The binder covers a largely helical patch on a putative quinol monooxygenase, where exposed leucine and proline side chains lie among polar and charged ones. The binder's third and fourth helices rest on this surface, and its C-terminal tail reaches toward neighboring strands. Every structure and effect described here is a prediction, with no binding measurements behind it.

Target sequence: MVVLIAKNTVKEGLQQEFLKLAKEMTVKTRQEKGCISYDLASDQSDAQVFYFIEKYQDEKAVEFHRATEYFRTLVPQIGALRVKPSEVSTCTVVE

Starting binder: SFREVYELLARLRRRSARLRDPALRRSLLRTLARLEREARAAEAAGESAVKVALRVLATFGKEIQKAGTKEADRFQEETFPDGV

Backbone model:
């Protein structure tokens, strides 16, 4: 079981554009067989900061997610809306 | 800003020019040439630079995916590091 926590710092004023794309990614990713959960959260202390909190069955499920048409179409667009590269923690579930 | 749009297009062109697969390289460079012409027209028409940048990225990403080769997949991952 793999958990990804991806901090995205969005360019000021572009949060609505980011959320449109991020919500599309969320809806489509939740339909993946290997996706256990996929949550989009806003940081209560920083309006520019959002987290993707993702859980997959295994590494193959993560590879499947990254190979989808919508991932490959959405990722470049989402990246253009960030002030810096995303900060990703890849975790193995302990408990 | 449209300066950022043109910088994006130039960066994608430089990366695409280094591709080894001649069909993939030609396809991506041809797509970028078209997208640059469209971006200049969009600037003259007063369109939002952000919307143009997103359209460029969506179109370019779809073109990479059409190839379906290992080189195209690696190029996608290296050009657009994932964060979601």
């Amino acid at each position: 079981m793999v958990v990804l926590i991806a901090k995205n710092t969005v360019k000021e004023g572009l949060q609505q554009e980011f959320l449109k794309l991020a919500k599309e990614m969320t809806v489509k990713t939740r339909q993946e067989k290997g996706c256990i959960s996929y949550d989009l959260a806003s940081d209560q202390s920083d309006a520019q900061v959002f987290y993707f909190i993702e859980k997959y069955q295994d590494e193959k499920a993560v590879e499947f997610h990254r190979a989808t048409e919508y991932f490959r179409t959405l990722v470049p667009q989402i990246g253009a809306l960030r002030v810096k590269p995303s900060e990703v923690s890849t975790c193995t579930v302990v408990e | 800003s449209f300066r950022e749009v043109y910088e994006l297009l130039a960066r994608l062109r430089r990366r695409s020019a280094r591709l080894r697969d001649p069909a993939l390289r030609r396809s991506l460079l041809r797509t970028l040439a078209r997208l640059e012409r469209e971006a200049r027209a969009a600037e003259a028409a007063g369109e939002s630079a952000v919307k143009v940048a997103l359209r460029v990225l969506a179109t370019f990403g779809k073109e990479i995916q059409k190839a379906g080769t290992k080189e195209a997949d690696r190029f996608q991952e290296e050009t657009f590091p994932d964060g979601v």

Each variant is compared with the parent, the best design so far. Mutated residues always belong to the binder, and their contact partners to the target.

## Variant 1

V50L+Q65R+D82L alters three contacts: Val50 with Leu14, Gln65 with Glu69, and Asp82 with Phe71 and, through a salt bridge, Arg66. Predicted binding is greatly reduced. Leu50 shifts to Glu17, Arg65 adds contacts with Arg72 and the Ala67 backbone, and Leu82 gains a backbone hydrogen bond to Ser86 but cannot form the salt bridge. That loss, and binder Leu54 parting from target Leu81, may outweigh the gains.

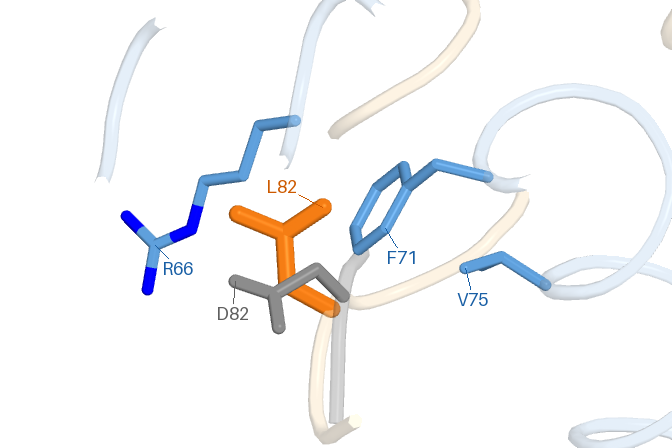
D82L, with the old side chain gray, the new one orange, and target Arg66, Phe71 and Val75 blue. Each close-up shows one of several predicted models, with close polar atoms joined by dashes; the description keeps to bonds found in a majority of the models.

## Variant 2

In V5I+A33D+Q76F, Val5 and Ala33 have no lasting target contact, while Gln76 lies against Arg72 and hydrogen-bonds to its backbone. The combination is computed to be favorable and becomes the parent. Phe76 spreads across Phe71, Arg72, Val75 and Pro76, and binder Gln65 gains contacts with target Ala67 and Arg72. Ile5 and Asp33 stay off the interface, so burial of nonpolar surface by the ring is the likeliest explanation, though it is not tested alone.

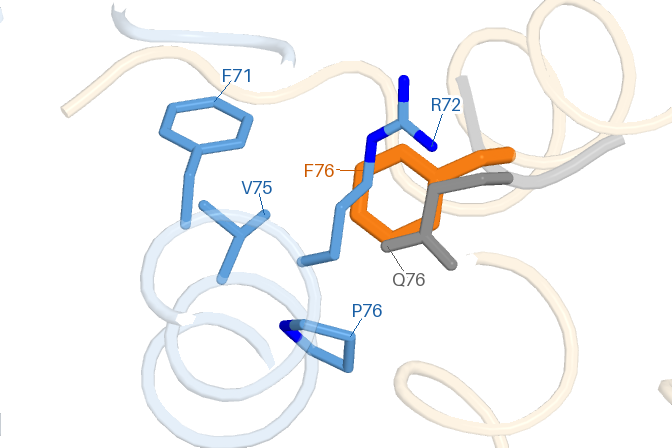
Q76F beside target Phe71, Arg72, Val75 and Pro76.

## Variant 3

L57G+F76Q replaces Leu57, which rests on Pro76 and Gln77, and reverts the ring covering the patch from Phe71 to Pro76. This underperforms badly in silico, with no reliable placement of the binder. Since the starting design docks with Gln76, suspicion falls on glycine, which removes packing and tends to destabilize helices.

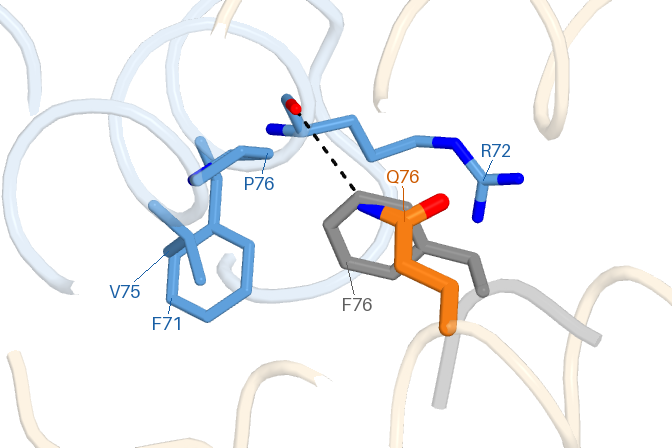
F76Q beside target Phe71, Arg72, Val75 and Pro76.

## Variant 4

Lys62 touches Thr73, and Phe80 touches Pro76. Changing both with K62P+F80L is predicted to diminish binding severely, and no trustworthy complex emerges. Proline, lacking a backbone amide hydrogen, may disrupt the binder's third helix.

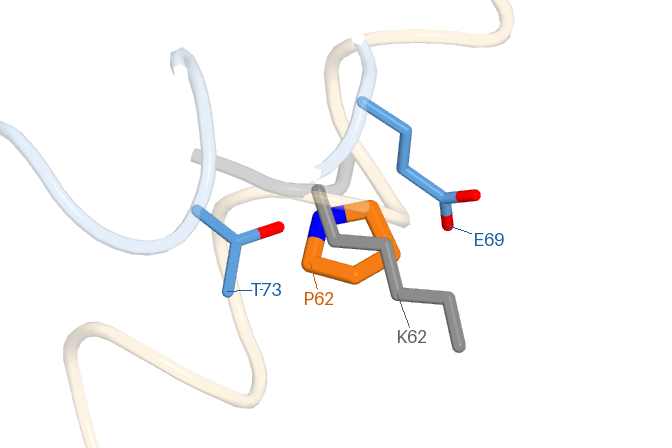
K62P near target Glu69 and Thr73.

## Variant 5

L54T+F76I+D82Q changes Leu54, which contacts Gln77 and Leu81, the Phe76 ring over Pro76 and its neighbors, and Asp82, now salt-bridged to target Arg82. The set is computed to be highly unfavorable, leaving the binding mode uncertain. Smaller, beta-branched side chains and a lost charge could each contribute.

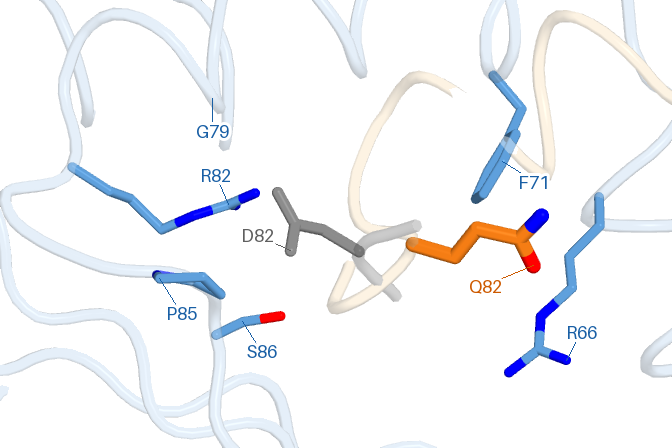
D82Q with target residues including Arg82, Pro85 and Ser86.

## Variant 6

L54K+G83K+V84A affects Leu54 on Gln77 and Leu81, Gly83 with its backbone bond to Ser86, and Val84, which nestles against Met25, Phe52 and Ile78 and bonds to His65. Predicted binding is sharply reduced. Lys54 forms a salt bridge with Glu17 and meets Leu21 and Gln77, but leaves Leu81. Lys83 only grazes the target and Ala84 disengages, suggesting that the new charge pair cannot repay the lost packing.

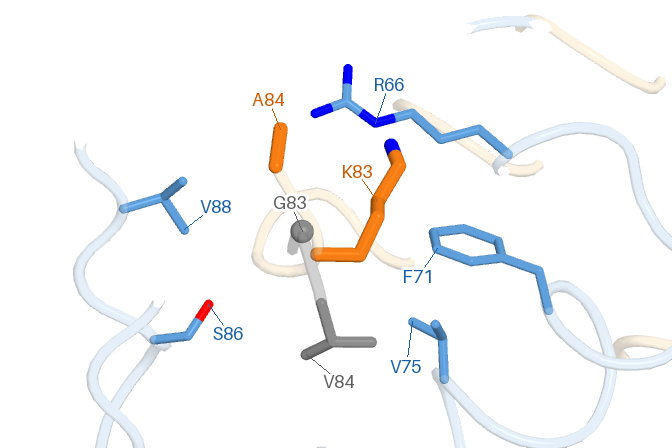
V84A+G83K near target Phe71, Ser86 and Val88, with the old binder laid onto the new pose.

## Variant 7

A53Q+G61S enlarges Ala53, which has no steady partner, and Gly61, which just brushes Arg72 and Pro76. The pair is predicted to boost binding and is carried forward. Ser61 hydrogen-bonds to the Arg72 backbone, while Gln53 skims Ala80. Binder Gln65 switches its hydrogen bonding to Thr73, and binder Phe76 leaves Phe71. Serine plausibly helps by fitting a hydroxyl into a tight space, although a contribution from Gln53 cannot be excluded.

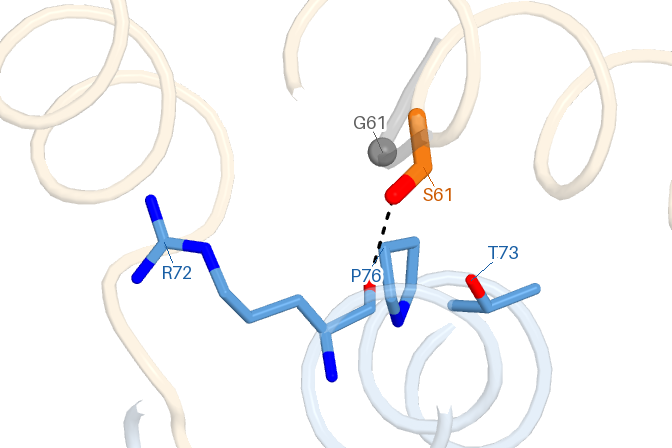
G61S beside target Arg72, Thr73 and Pro76.

## Variant 8

L54I+Q65I replaces Leu54, against Gln77 and Leu81, and Gln65, which contacts Glu69 and Arg72 and bonds to Thr73. It greatly underperforms the new parent in silico. Ile54 keeps both partners, but Ile65 retains only Arg72, and binder Ser61 loses its hydrogen bond. The weakened polar network is a likely cause.

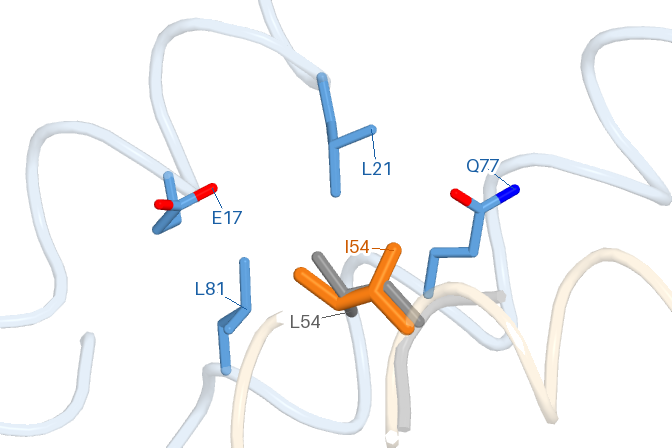
L54I among target Glu17, Leu21, Gln77 and Leu81.

## Variant 9

In the parent, Val50 meets Leu14, Phe80 meets Pro76, and the Val84 backbone bonds to Ser86. V50A+F80Q+V84I is computed to be strongly unfavorable. All three replacements make only glancing contact, which suggests a looser grip at both ends of the interface.

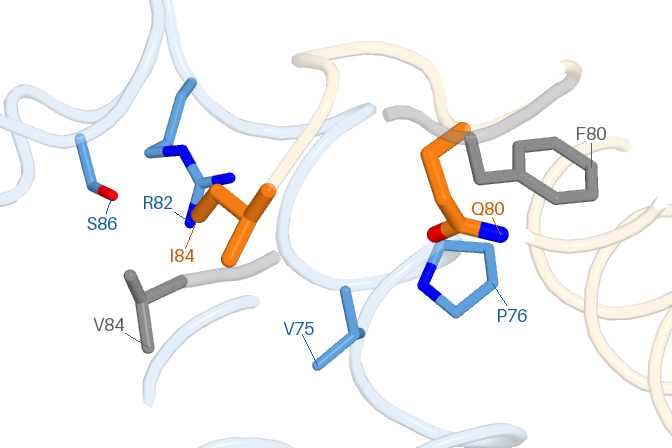
V84I+F80Q near target Val75, Pro76, Arg82 and Ser86, with the old binder laid onto the new pose.

## Variant 10

L54Q+L57F+F76R changes the hydrophobic trio that together covers Arg72, Pro76, Gln77 and Leu81. Predicted binding is heavily reduced, and the binder finds no dependable position. Two nonpolar side chains become polar, and binder Arg76 might also repel target Arg72.

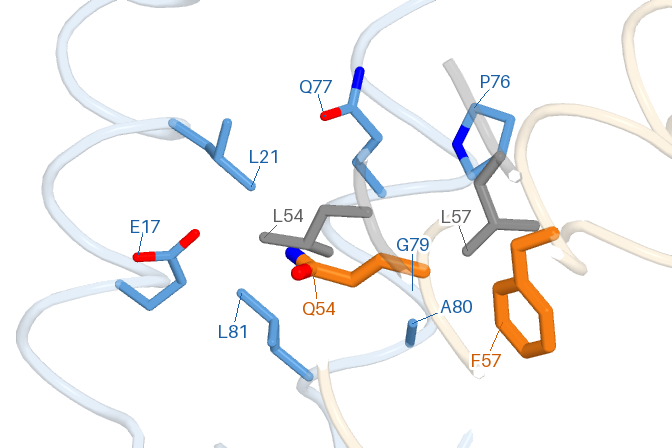
L54Q+L57F with target residues including Pro76, Gln77 and Leu81.

## Variant 11

K62A+F80L+D82E alters Lys62 on Thr73, Phe80 on Pro76, and Asp82, which pairs with target Arg82, touches Pro85 and hydrogen-bonds to Ser86. These mutations are predicted to diminish binding markedly. Leu80 still reaches Pro76, but Ala62 loses contact and Glu82 merely brushes Val75 and Arg82. Glutamate keeps the charge, yet its extra length may spoil the hydrogen-bond geometry.

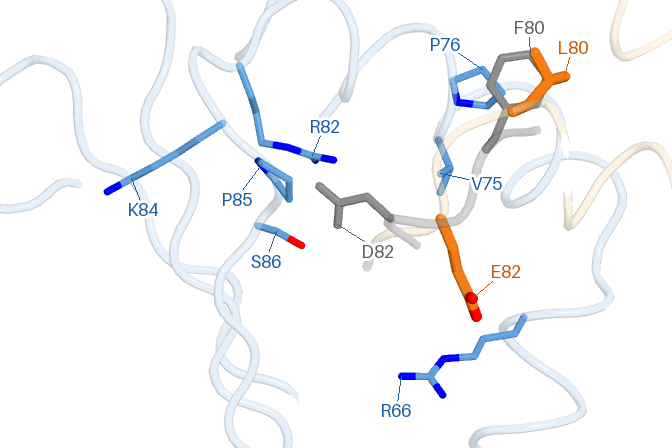
D82E+F80L with target residues including Pro76, Arg82 and Ser86.

## Variant 12

V50M+A58Q+S61R lengthens Val50 beside Leu14, Ala58 against Gln77, and Ser61 at the Arg72 backbone. The result is computed to be very unfavorable, with no convincing docked arrangement. Crowding at binder positions 58 and 61, where the helices approach closely, is a reasonable guess.

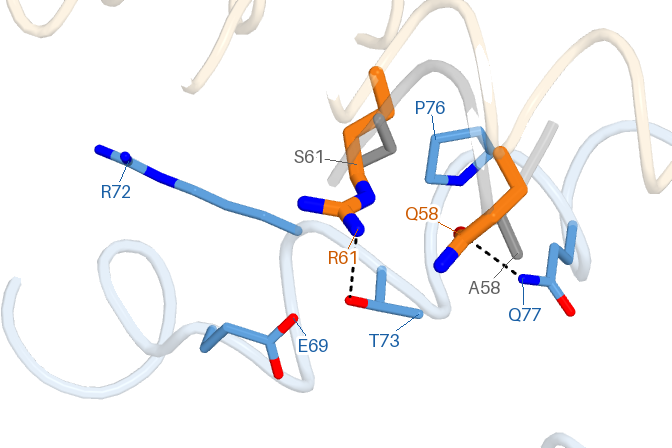
S61R+A58Q with target residues including Arg72, Thr73 and Gln77.

## Variant 13

L57I+K62L swaps Leu57, on Pro76 and Gln77, and Lys62, on Thr73. In silico, it underperforms by a wide margin. Those contacts survive and Leu62 adds Glu69, but binder Ser61 no longer bonds to target Arg72. That may signal a shifted helix, though the contacts hardly explain so large a drop.

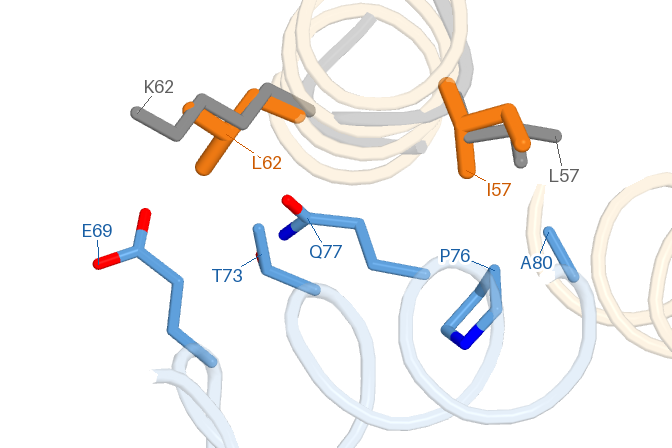
L57I+K62L with target residues including Glu69, Thr73, Pro76 and Gln77.

## Variant 14

L54M+L57I+S61Q changes both leucines flanking target Gln77 and the serine bonded to Arg72. Predicted binding is steeply reduced. Met54 holds Leu81, Ile57 meets Pro76 and Ala80, and Gln61 trades the hydrogen bond for contact with Pro76. Binder residues 54, 57 and 58 all leave Gln77, and binder Lys62 leaves Thr73. The third helix appears displaced, and new polar contacts elsewhere seem not to compensate.

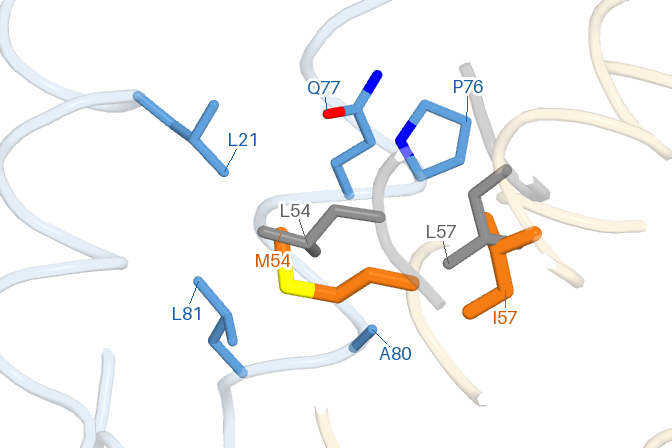
L54M+L57I near target Leu21, Pro76, Gln77, Ala80 and Leu81.

## Variant 15

Q53L+F76M+F80Y replaces Gln53, lightly touching Ala80, Phe76 on Arg72 and Pro76, and Phe80 on Pro76. This is computed to be unfavorable. Leu53 and Tyr80 keep their predecessors' contacts, whereas Met76 retains only Arg72, so poorer coverage of the target's proline may be responsible.

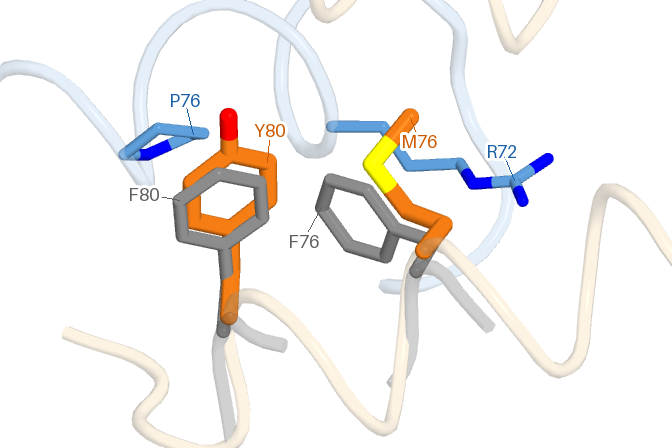
F76M+F80Y beside target Arg72 and Pro76.

## Variant 16

A58Q+S61L+F80K alters Ala58 against Gln77, Ser61 bonded to Arg72, and Phe80 on Pro76. The trio is predicted to diminish binding drastically, and the binder's placement is unresolved. Added bulk between the helices, a missing hydroxyl and a charge beside proline are all possible causes.

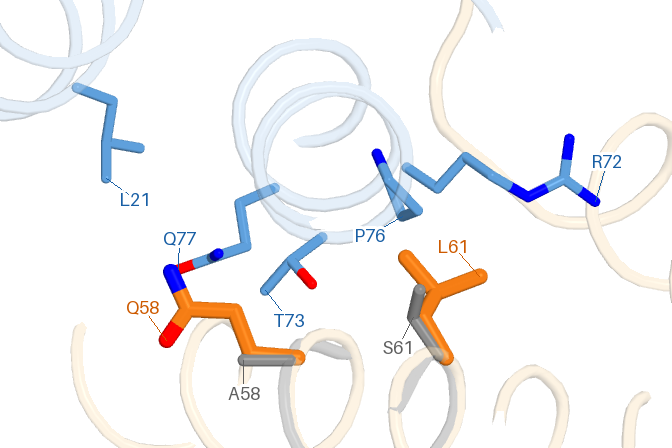
S61L+A58Q near target Arg72, Pro76 and Gln77, with the variant laid onto the parent's pose.

## What the predictions favor

Variant 7 is the best design overall. Carrying V5I+A33D+A53Q+G61S+Q76F, it far outperforms the start in silico and has a confidently predicted interface.

Final binder: SFREIYELLARLRRRSARLRDPALRRSLLRTLDRLEREARAAEAAGESAVKVQLRVLATFSKEIQKAGTKEADRFFEETFPDGV

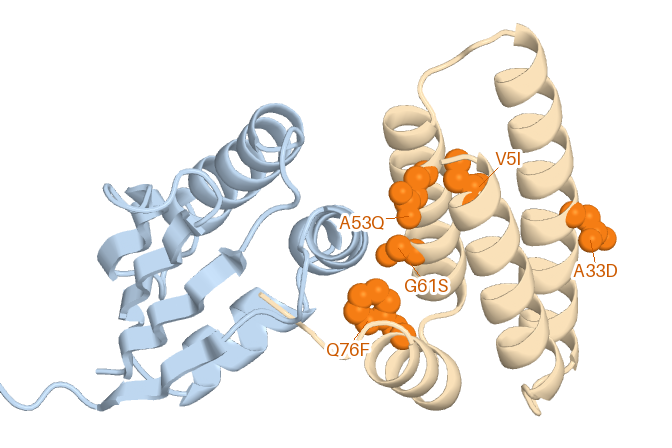
The final complex, with the target pale blue, the binder pale orange, and side chains that differ from the start as orange spheres.

The predictions favor nonpolar cover for target Pro76, Gln77 and Leu81, supplied by binder Leu54, Leu57, Phe76 and Phe80, with binder Val50 reaching target Leu14. They favor small side chains where the helices meet: alanine at binder position 58, and serine at 61 to bond with the target's Arg72 backbone. Around this core, binder Lys62 and Gln65 engage target Thr73, while binder Asp73 and Asp82 form salt bridges with target Arg72 and Arg82, respectively. The tail changes partners between models, so its geometry is less certain.

The computed results argue against bulk at binder positions 58 and 61, glycine at 57 or proline at 62, polar replacements for the hydrophobic core, and loss of Asp82. Even conservative swaps appear in unfavorable variants, but because mutations always come in groups, each positional preference remains an inference.